# A nanobody against a bacterial ABM domain-containing protein

The nanobody in this study covered a mixed surface on a bacterial ABM domain-containing protein: a helical stretch bearing charged and nonpolar side chains, the neighbouring strands, and the N-terminal loop.

Target sequence: MIDALIDEPVTLINAFTVPVDEAERFLHRWKDNARIMARQPGFLQARMYRSLVDDVELRFINVAEWESGKALDAARANPEFRASALRIVDDPDLHVTPRPVVYQVALEVQPGDLL

Starting nanobody: QVQLQESGGGLVQAGGSLRLSCTTSGFILFLQAISWFRQAPGEEREFVGAILAYGDGTDYADSVKGRFTISRDNAKNTFYLQMNSLKTEDTAVYYCAAGFAMGSSKPKEFDYWGQGTQVTVSS

Backbone model:
Amino acid sequence: MIDALIDEPVTLINAFTVPVDEAERFLHRWKDNARIMARQPGFLQARMYRSLVDDVELRFINVAEWESGKALDAARANPEFRASALRIVDDPDLHVTPRPVVYQVALEVQPGDLL
Amino acid sequence: QVQLQESGGGLVQAGGSLRLSCTTSGFILFLQAISWFRQAPGEEREFVGAILAYGDGTDYADSVKGRFTISRDNAKNTFYLQMNSLKTEDTAVYYCAAGFAMGSSKPKEFDYWGQGTQVTVSS
Repeated sequence: MIDALIDEPVTLINAFTVPVDEAERFLHRWKDNARIMARQPGFLQARMYRSLVDDVELRFINVAEWESGKALDAARANPEFRASALRIVDDPDLHVTPRPVVYQVALEVQPGDLL
Repeated sequence: QVQLQESGGGLVQAGGSLRLSCTTSGFILFLQAISWFRQAPGEEREFVGAILAYGDGTDYADSVKGRFTISRDNAKNTFYLQMNSLKTEDTAVYYCAAGFAMGSSKPKEFDYWGQGTQVTVSS
């Protein structure tokens, strides 16, 4: 098994390049994927961010919070998720390139914190 | 449209070395891991090792630790399995596979497979 699987909370940040004319199709497919992930053990929340401008390379960024790296990995192995992901990967009308990376919080700042 | 192609198999004497290649195409960067499996005649496919599609994380089956190394050349979209100190029990068809989960060693959790390349280790 990959040694990066941990029992601590992780944040999956998946940045996407998506052609301008494919944005709505991408979001439609992503909603199906998101519904599956939202039911998985250890899922906490996710937000899909869309750039306010079209002329940027990484137009969409999904930020998902998970209870642990192991929970995220188990969700990715789920057959229903894999079927949904394959529909995105194999869709001839989508030219999406993801850049998924798993993070932990390195610094957190609240209103009024003295730095 | 993910496609995987293995190469580099052949006949080698015990104690020798061989390097296998897995050339990838399509949306491989969307997937989380590239794994090597092997299958001897009459056996089920056995996990050999894996490397993250993004980053440097690797994992190996106990039977090959210290002898086999997985690496990547991003410029060539190619993953390598360097096999050293080969034993006759390493004789098998070797496959590369791609999947969405990083920690899987189960063949059923991989959706894209190469055709396989034969490795034969003679004494």

All structures were predicted by computer, and all outcomes were calculated from the modelled interface, not measured. Each candidate was made from the best design so far and compared with it. Numbering runs sequentially along each chain and follows no antibody scheme.

## The target's N-terminal loop and D73

The first candidate, D59I in CDR2, was predicted to bind more weakly. The aspartate had rested against target M1 and I2 and hydrogen-bonded to their backbone, despite the like charge of target D3 nearby. Isoleucine removed the charge but could not form those bonds, which may have mattered more. The mutant could not be placed reliably.

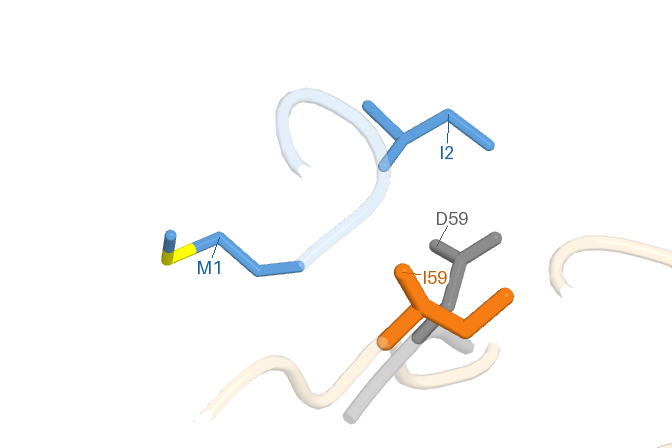
D59I beside target M1 and I2, with the old side chain gray, the new one orange and target residues blue. Throughout, dashed lines are the polar contacts of just the one model drawn; some don't hold up in repeat predictions, and the text doesn't count them.

M102L in CDR3 left predicted binding about the same. Leucine kept methionine's contact with target I2 and the backbone hydrogen bond to target D73, and also reached target L5. Either nonpolar side chain seemed adequate, and methionine stayed.

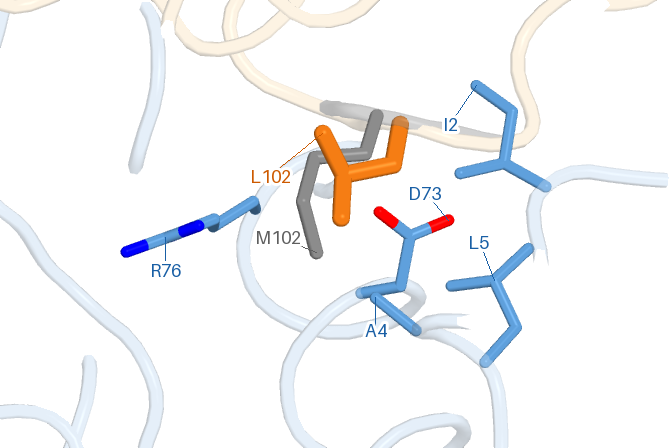
M102L among target I2, A4, L5, D73 and R76.

The CDR3 pair G103P/E109I was expected to give a weaker binder. The backbone of G103 had hydrogen-bonded to target D73, while E109 only grazed target A77 and R82. Proline lacks an amide hydrogen and restricts the backbone, so it may have disrupted that bond. However, the new geometry was uncertain, and neither mutation was tried alone.

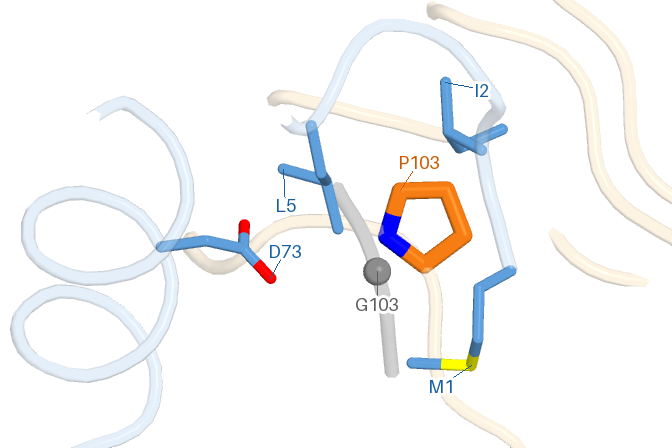
G103P, laid onto the earlier design's pose, with target M1, I2, L5 and D73.

## CDR1 between helix and strands

With F30W in CDR1, the nanobody was predicted to bind more tightly. Phenylalanine had lain against target I88, V89 and P98. Tryptophan kept these partners, added target F16 and V96, and hydrogen-bonded to the V96 backbone. Its larger ring probably filled this nonpolar hollow better while supplying a donor that phenylalanine lacks. The mutation was carried forward.

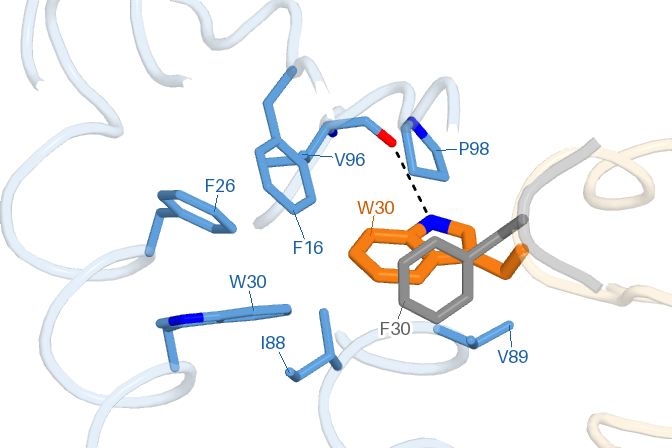
Binder mutation F30W with target F16, F26, W30, I88, V89, V96 and P98.

## CDR3 on the helical surface

Predicted binding was much weaker for L29I/F100V. In CDR1, L29 had touched target P98, and in CDR3, F100 had spread across target F81, R82, A85, L86 and V89. Valine is too short to cover the same area, a plausible cause of the loss. The candidate yielded no dependable structure, though, and L29I may have contributed.

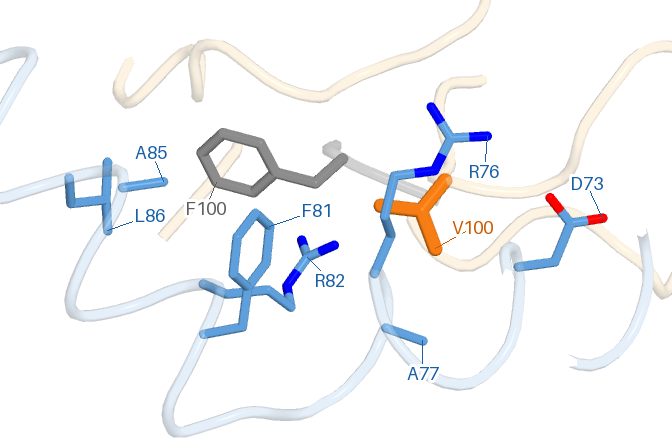
F100V with nearby target residues, including F81, R82, A85 and L86.

A101W, at the next CDR3 position, was expected to make a much weaker binder. Alanine's methyl group had fitted against target R76 and A77. The model could not settle on a placement for the mutant, perhaps because the site had no room for an indole ring.

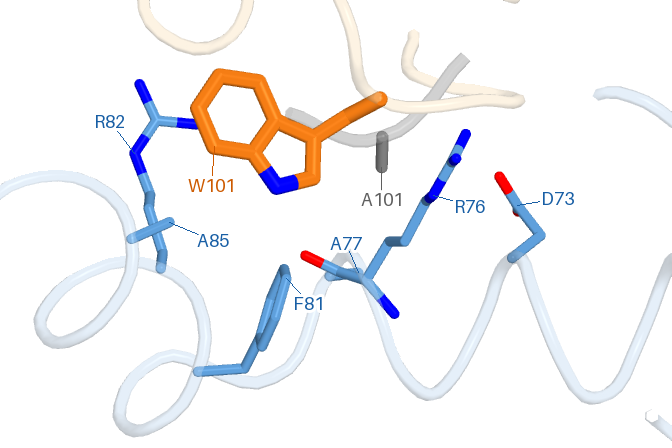
A101W with target D73, R76, A77, F81, R82 and A85.

The CDR3 candidate E109W was predicted to bind far more weakly. Glutamate had made only glancing contact with target A77 and R82, and the position of the tryptophan was unresolved. Such sparse contacts did not explain so large a loss.

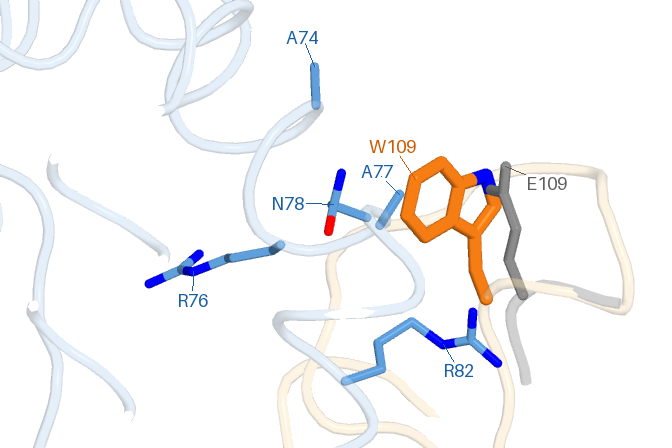
E109W, laid onto the earlier design's pose, with target A74, R76, A77, N78 and R82.

## Around target P98

Y54H/S105T, in CDR2 and CDR3 respectively, made predicted binding much stronger. Y54 had only brushed target P98, and histidine made no persistent contact in this model. Neither serine nor threonine at position 105 engaged the target consistently. The contacts therefore did not account for the gain, and neither mutation could be credited alone. Both joined F30W in the best design so far.

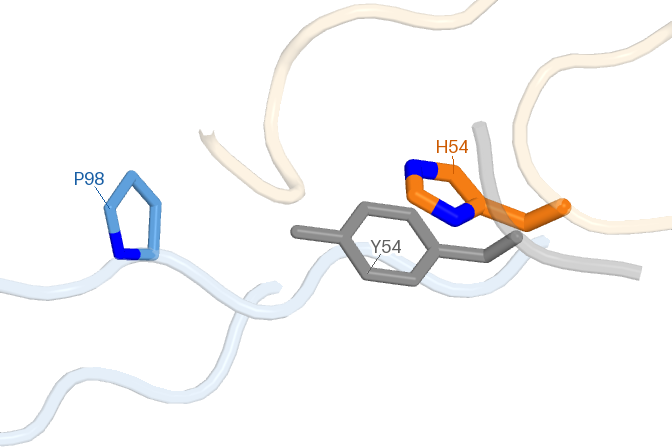
Y54H near target P98.

The CDR1 mutation W30L was expected to give a far weaker binder. In the parent's model, the binder's tryptophan had nestled among target W30, F81, A85, I88, V89 and P98, a somewhat different set of neighbours than before. Leucine merely skimmed target N14, I88, V89 and P98. Together with the phenylalanine result, this suggested that the hollow rewarded a large ring, beyond simple hydrophobicity.

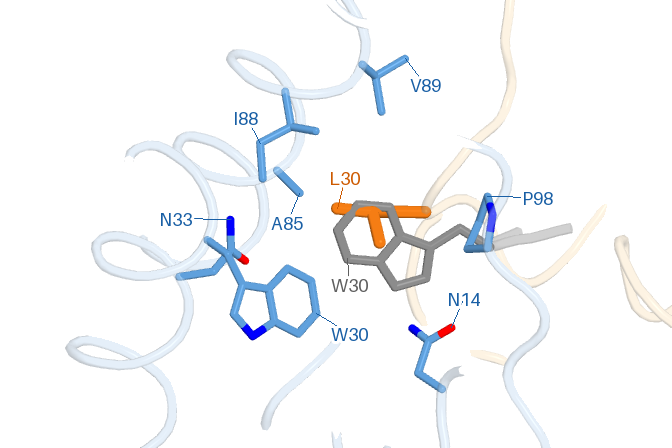
Binder mutation W30L with target N14, W30, N33, A85, I88, V89 and P98.

## Beside target R76, A77 and R82

With A101E in CDR3, predicted binding was much weaker. Alanine had sat against target R76 and A77, and although glutamate can pair with arginine, no trustworthy arrangement emerged. As with tryptophan, lack of space was a reasonable explanation, possibly compounded here by the negative charge of target D73.

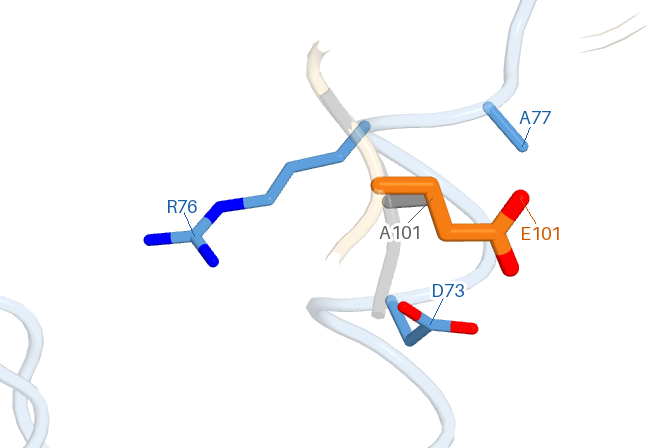
A101E with target D73, R76 and A77.

The candidate L29E/E109W, altered in CDR1 and CDR3, was predicted to bind far more weakly. In the parent, L29 had leaned on target R99, and E109 lay at the fringe of target A77 and R82. Neither replacement could be located with confidence, and this pair alone could not show which was responsible.

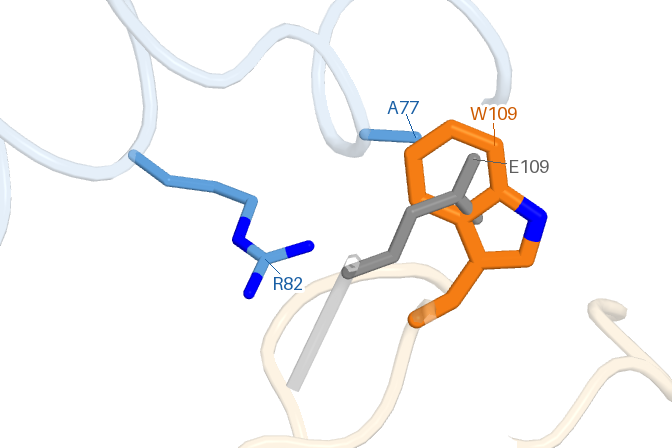
E109W from the double mutant, with target A77 and R82.

E109W by itself, now in the design carrying Y54H/S105T, was again expected to be a much weaker binder. It thus sufficed for a large loss without L29E, whose own effect remained unknown. The glutamate's marginal contacts with target A77 and R82 still offered no explanation, and the mutant's placement stayed uncertain. E109 might instead have helped maintain the shape of CDR3.

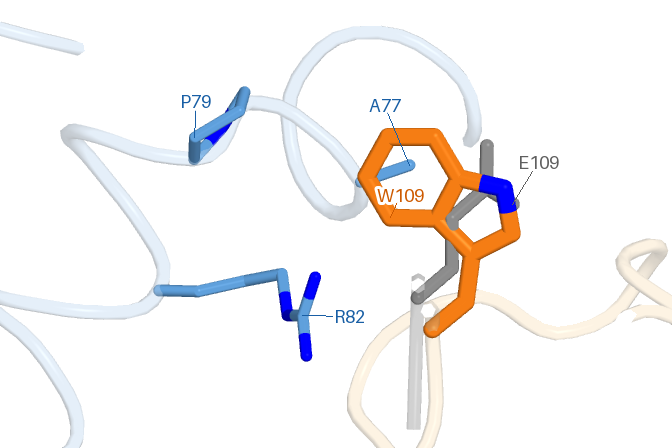
E109W with target A77, P79 and R82.

## CDR2 at the edge of the interface

A53I in CDR2 was predicted to bind more tightly. Neither alanine nor isoleucine held a lasting contact with the target, but contacts appeared elsewhere: binder F27 with target V89, binder H54 with target P100, and binder F100 with target R76. The bulkier side chain may have acted indirectly by adjusting how the loops sat. It was kept in the best design so far.

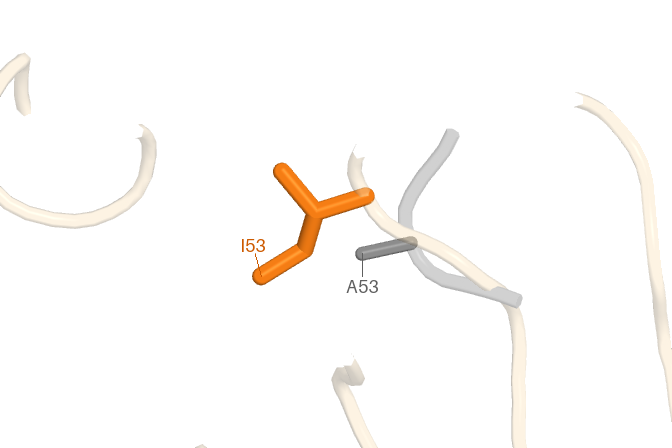
A53I, with no target residue close enough to be drawn.

## The end of CDR3 and target L86

D111V in CDR3 made predicted binding weaker. Aspartate had lain against target R82 and L86 and formed a salt bridge with the arginine. Valine touched both residues but offered no charge, the likely reason for the decline. A backbone hydrogen bond appeared between binder E109 and target R82, while binder F27 lost contact with target V89.

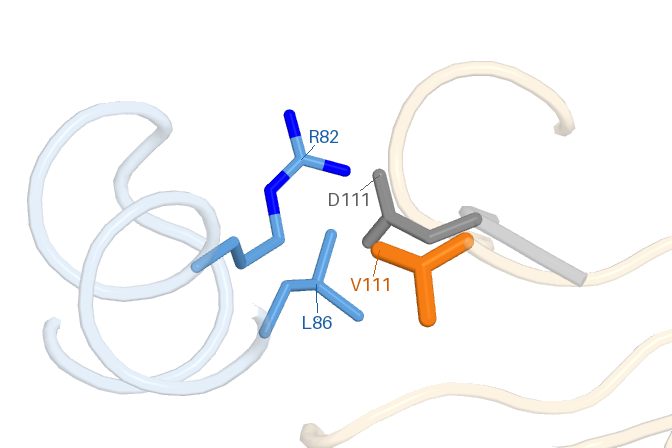
D111V with target R82 and L86.

The neighbouring mutation Y112H was expected to produce a weaker binder. Tyrosine had covered target L86 and hydrogen-bonded to target D90. Histidine scarcely reached L86 and lost the bond, suggesting that its shorter side chain could not serve both partners.

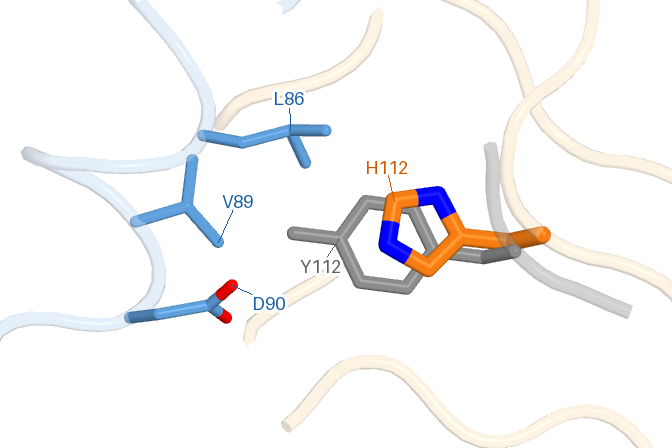
Y112H with target L86, V89 and D90.

## Nonpolar contacts at target P98, I2 and A77

L29I/L52G, in CDR1 and CDR2, was predicted to bind more weakly. Isoleucine preserved the contact of L29 with target P98 and added target T97, whereas glycine gave up the contact of L52 with target I2. Binder F27 also parted from target V89, and binder M102 from target A4. Removal of the L52 side chain seemed the likelier cause, but no candidate isolated it.

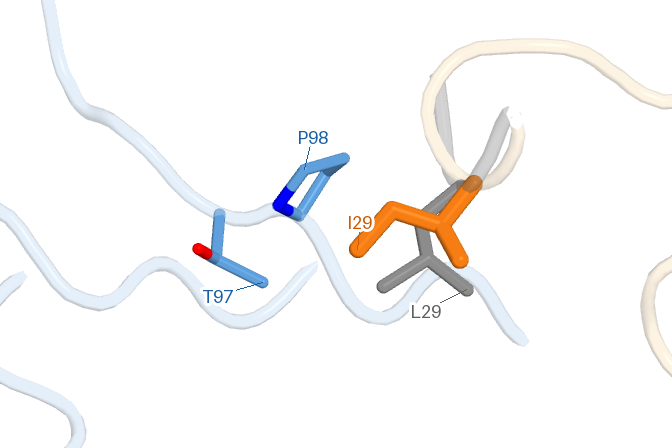
L29I with target T97 and P98.

For A101L in CDR3, predicted binding was far weaker. Leucine retained alanine's contacts with target R76 and A77, and both it and binder M102 now pressed against target D73. Binder F100, however, lost its contacts with target R76 and V89. The extra bulk probably displaced the loop, consistent with the results for tryptophan and glutamate.

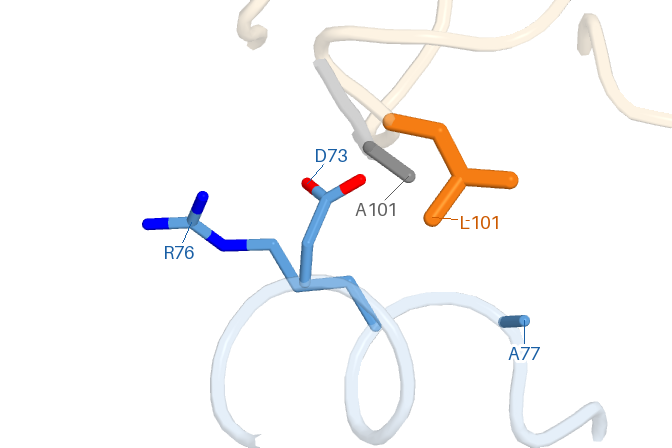
A101L with target D73, R76 and A77.

## The interface as a whole

The best design overall carried F30W/A53I/Y54H/S105T. Its interface was modelled with confidence, and it was predicted to bind much more tightly than the starting nanobody.

Final nanobody: QVQLQESGGGLVQAGGSLRLSCTTSGFILWLQAISWFRQAPGEEREFVGAILIHGDGTDYADSVKGRFTISRDNAKNTFYLQMNSLKTEDTAVYYCAAGFAMGSTKPKEFDYWGQGTQVTVSS

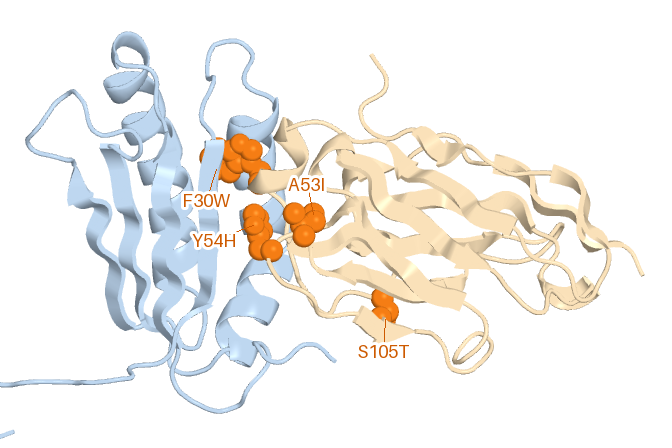
The final complex, with the target pale blue, the binder pale orange and side chains that differ from the start as orange spheres.

The predictions favored a binder built around tryptophan at position 30, where it filled the hollow lined by target F16, I88, V89, V96 and P98 and bonded to the V96 backbone. In CDR3, they favored a broad aromatic side chain at 100 against the helical surface, a small alanine at 101, aspartate at 111 to pair with target R82, and tyrosine at 112 to span target L86 and D90. Near the target's N-terminus, methionine or leucine served at binder position 102, and aspartate outranked isoleucine at 59. Binder I53 and the H54/T105 pair were also favored, for reasons their direct contacts left unclear.

The changes to avoid, by these predictions, were a smaller side chain at binder position 30, a larger one at 101, tryptophan at 109, and loss of the polar interactions at 111 and 112. Shrinking F100, removing the L52 side chain and putting proline at 103 also accompanied weaker predicted binding, although each was seen only alongside another mutation.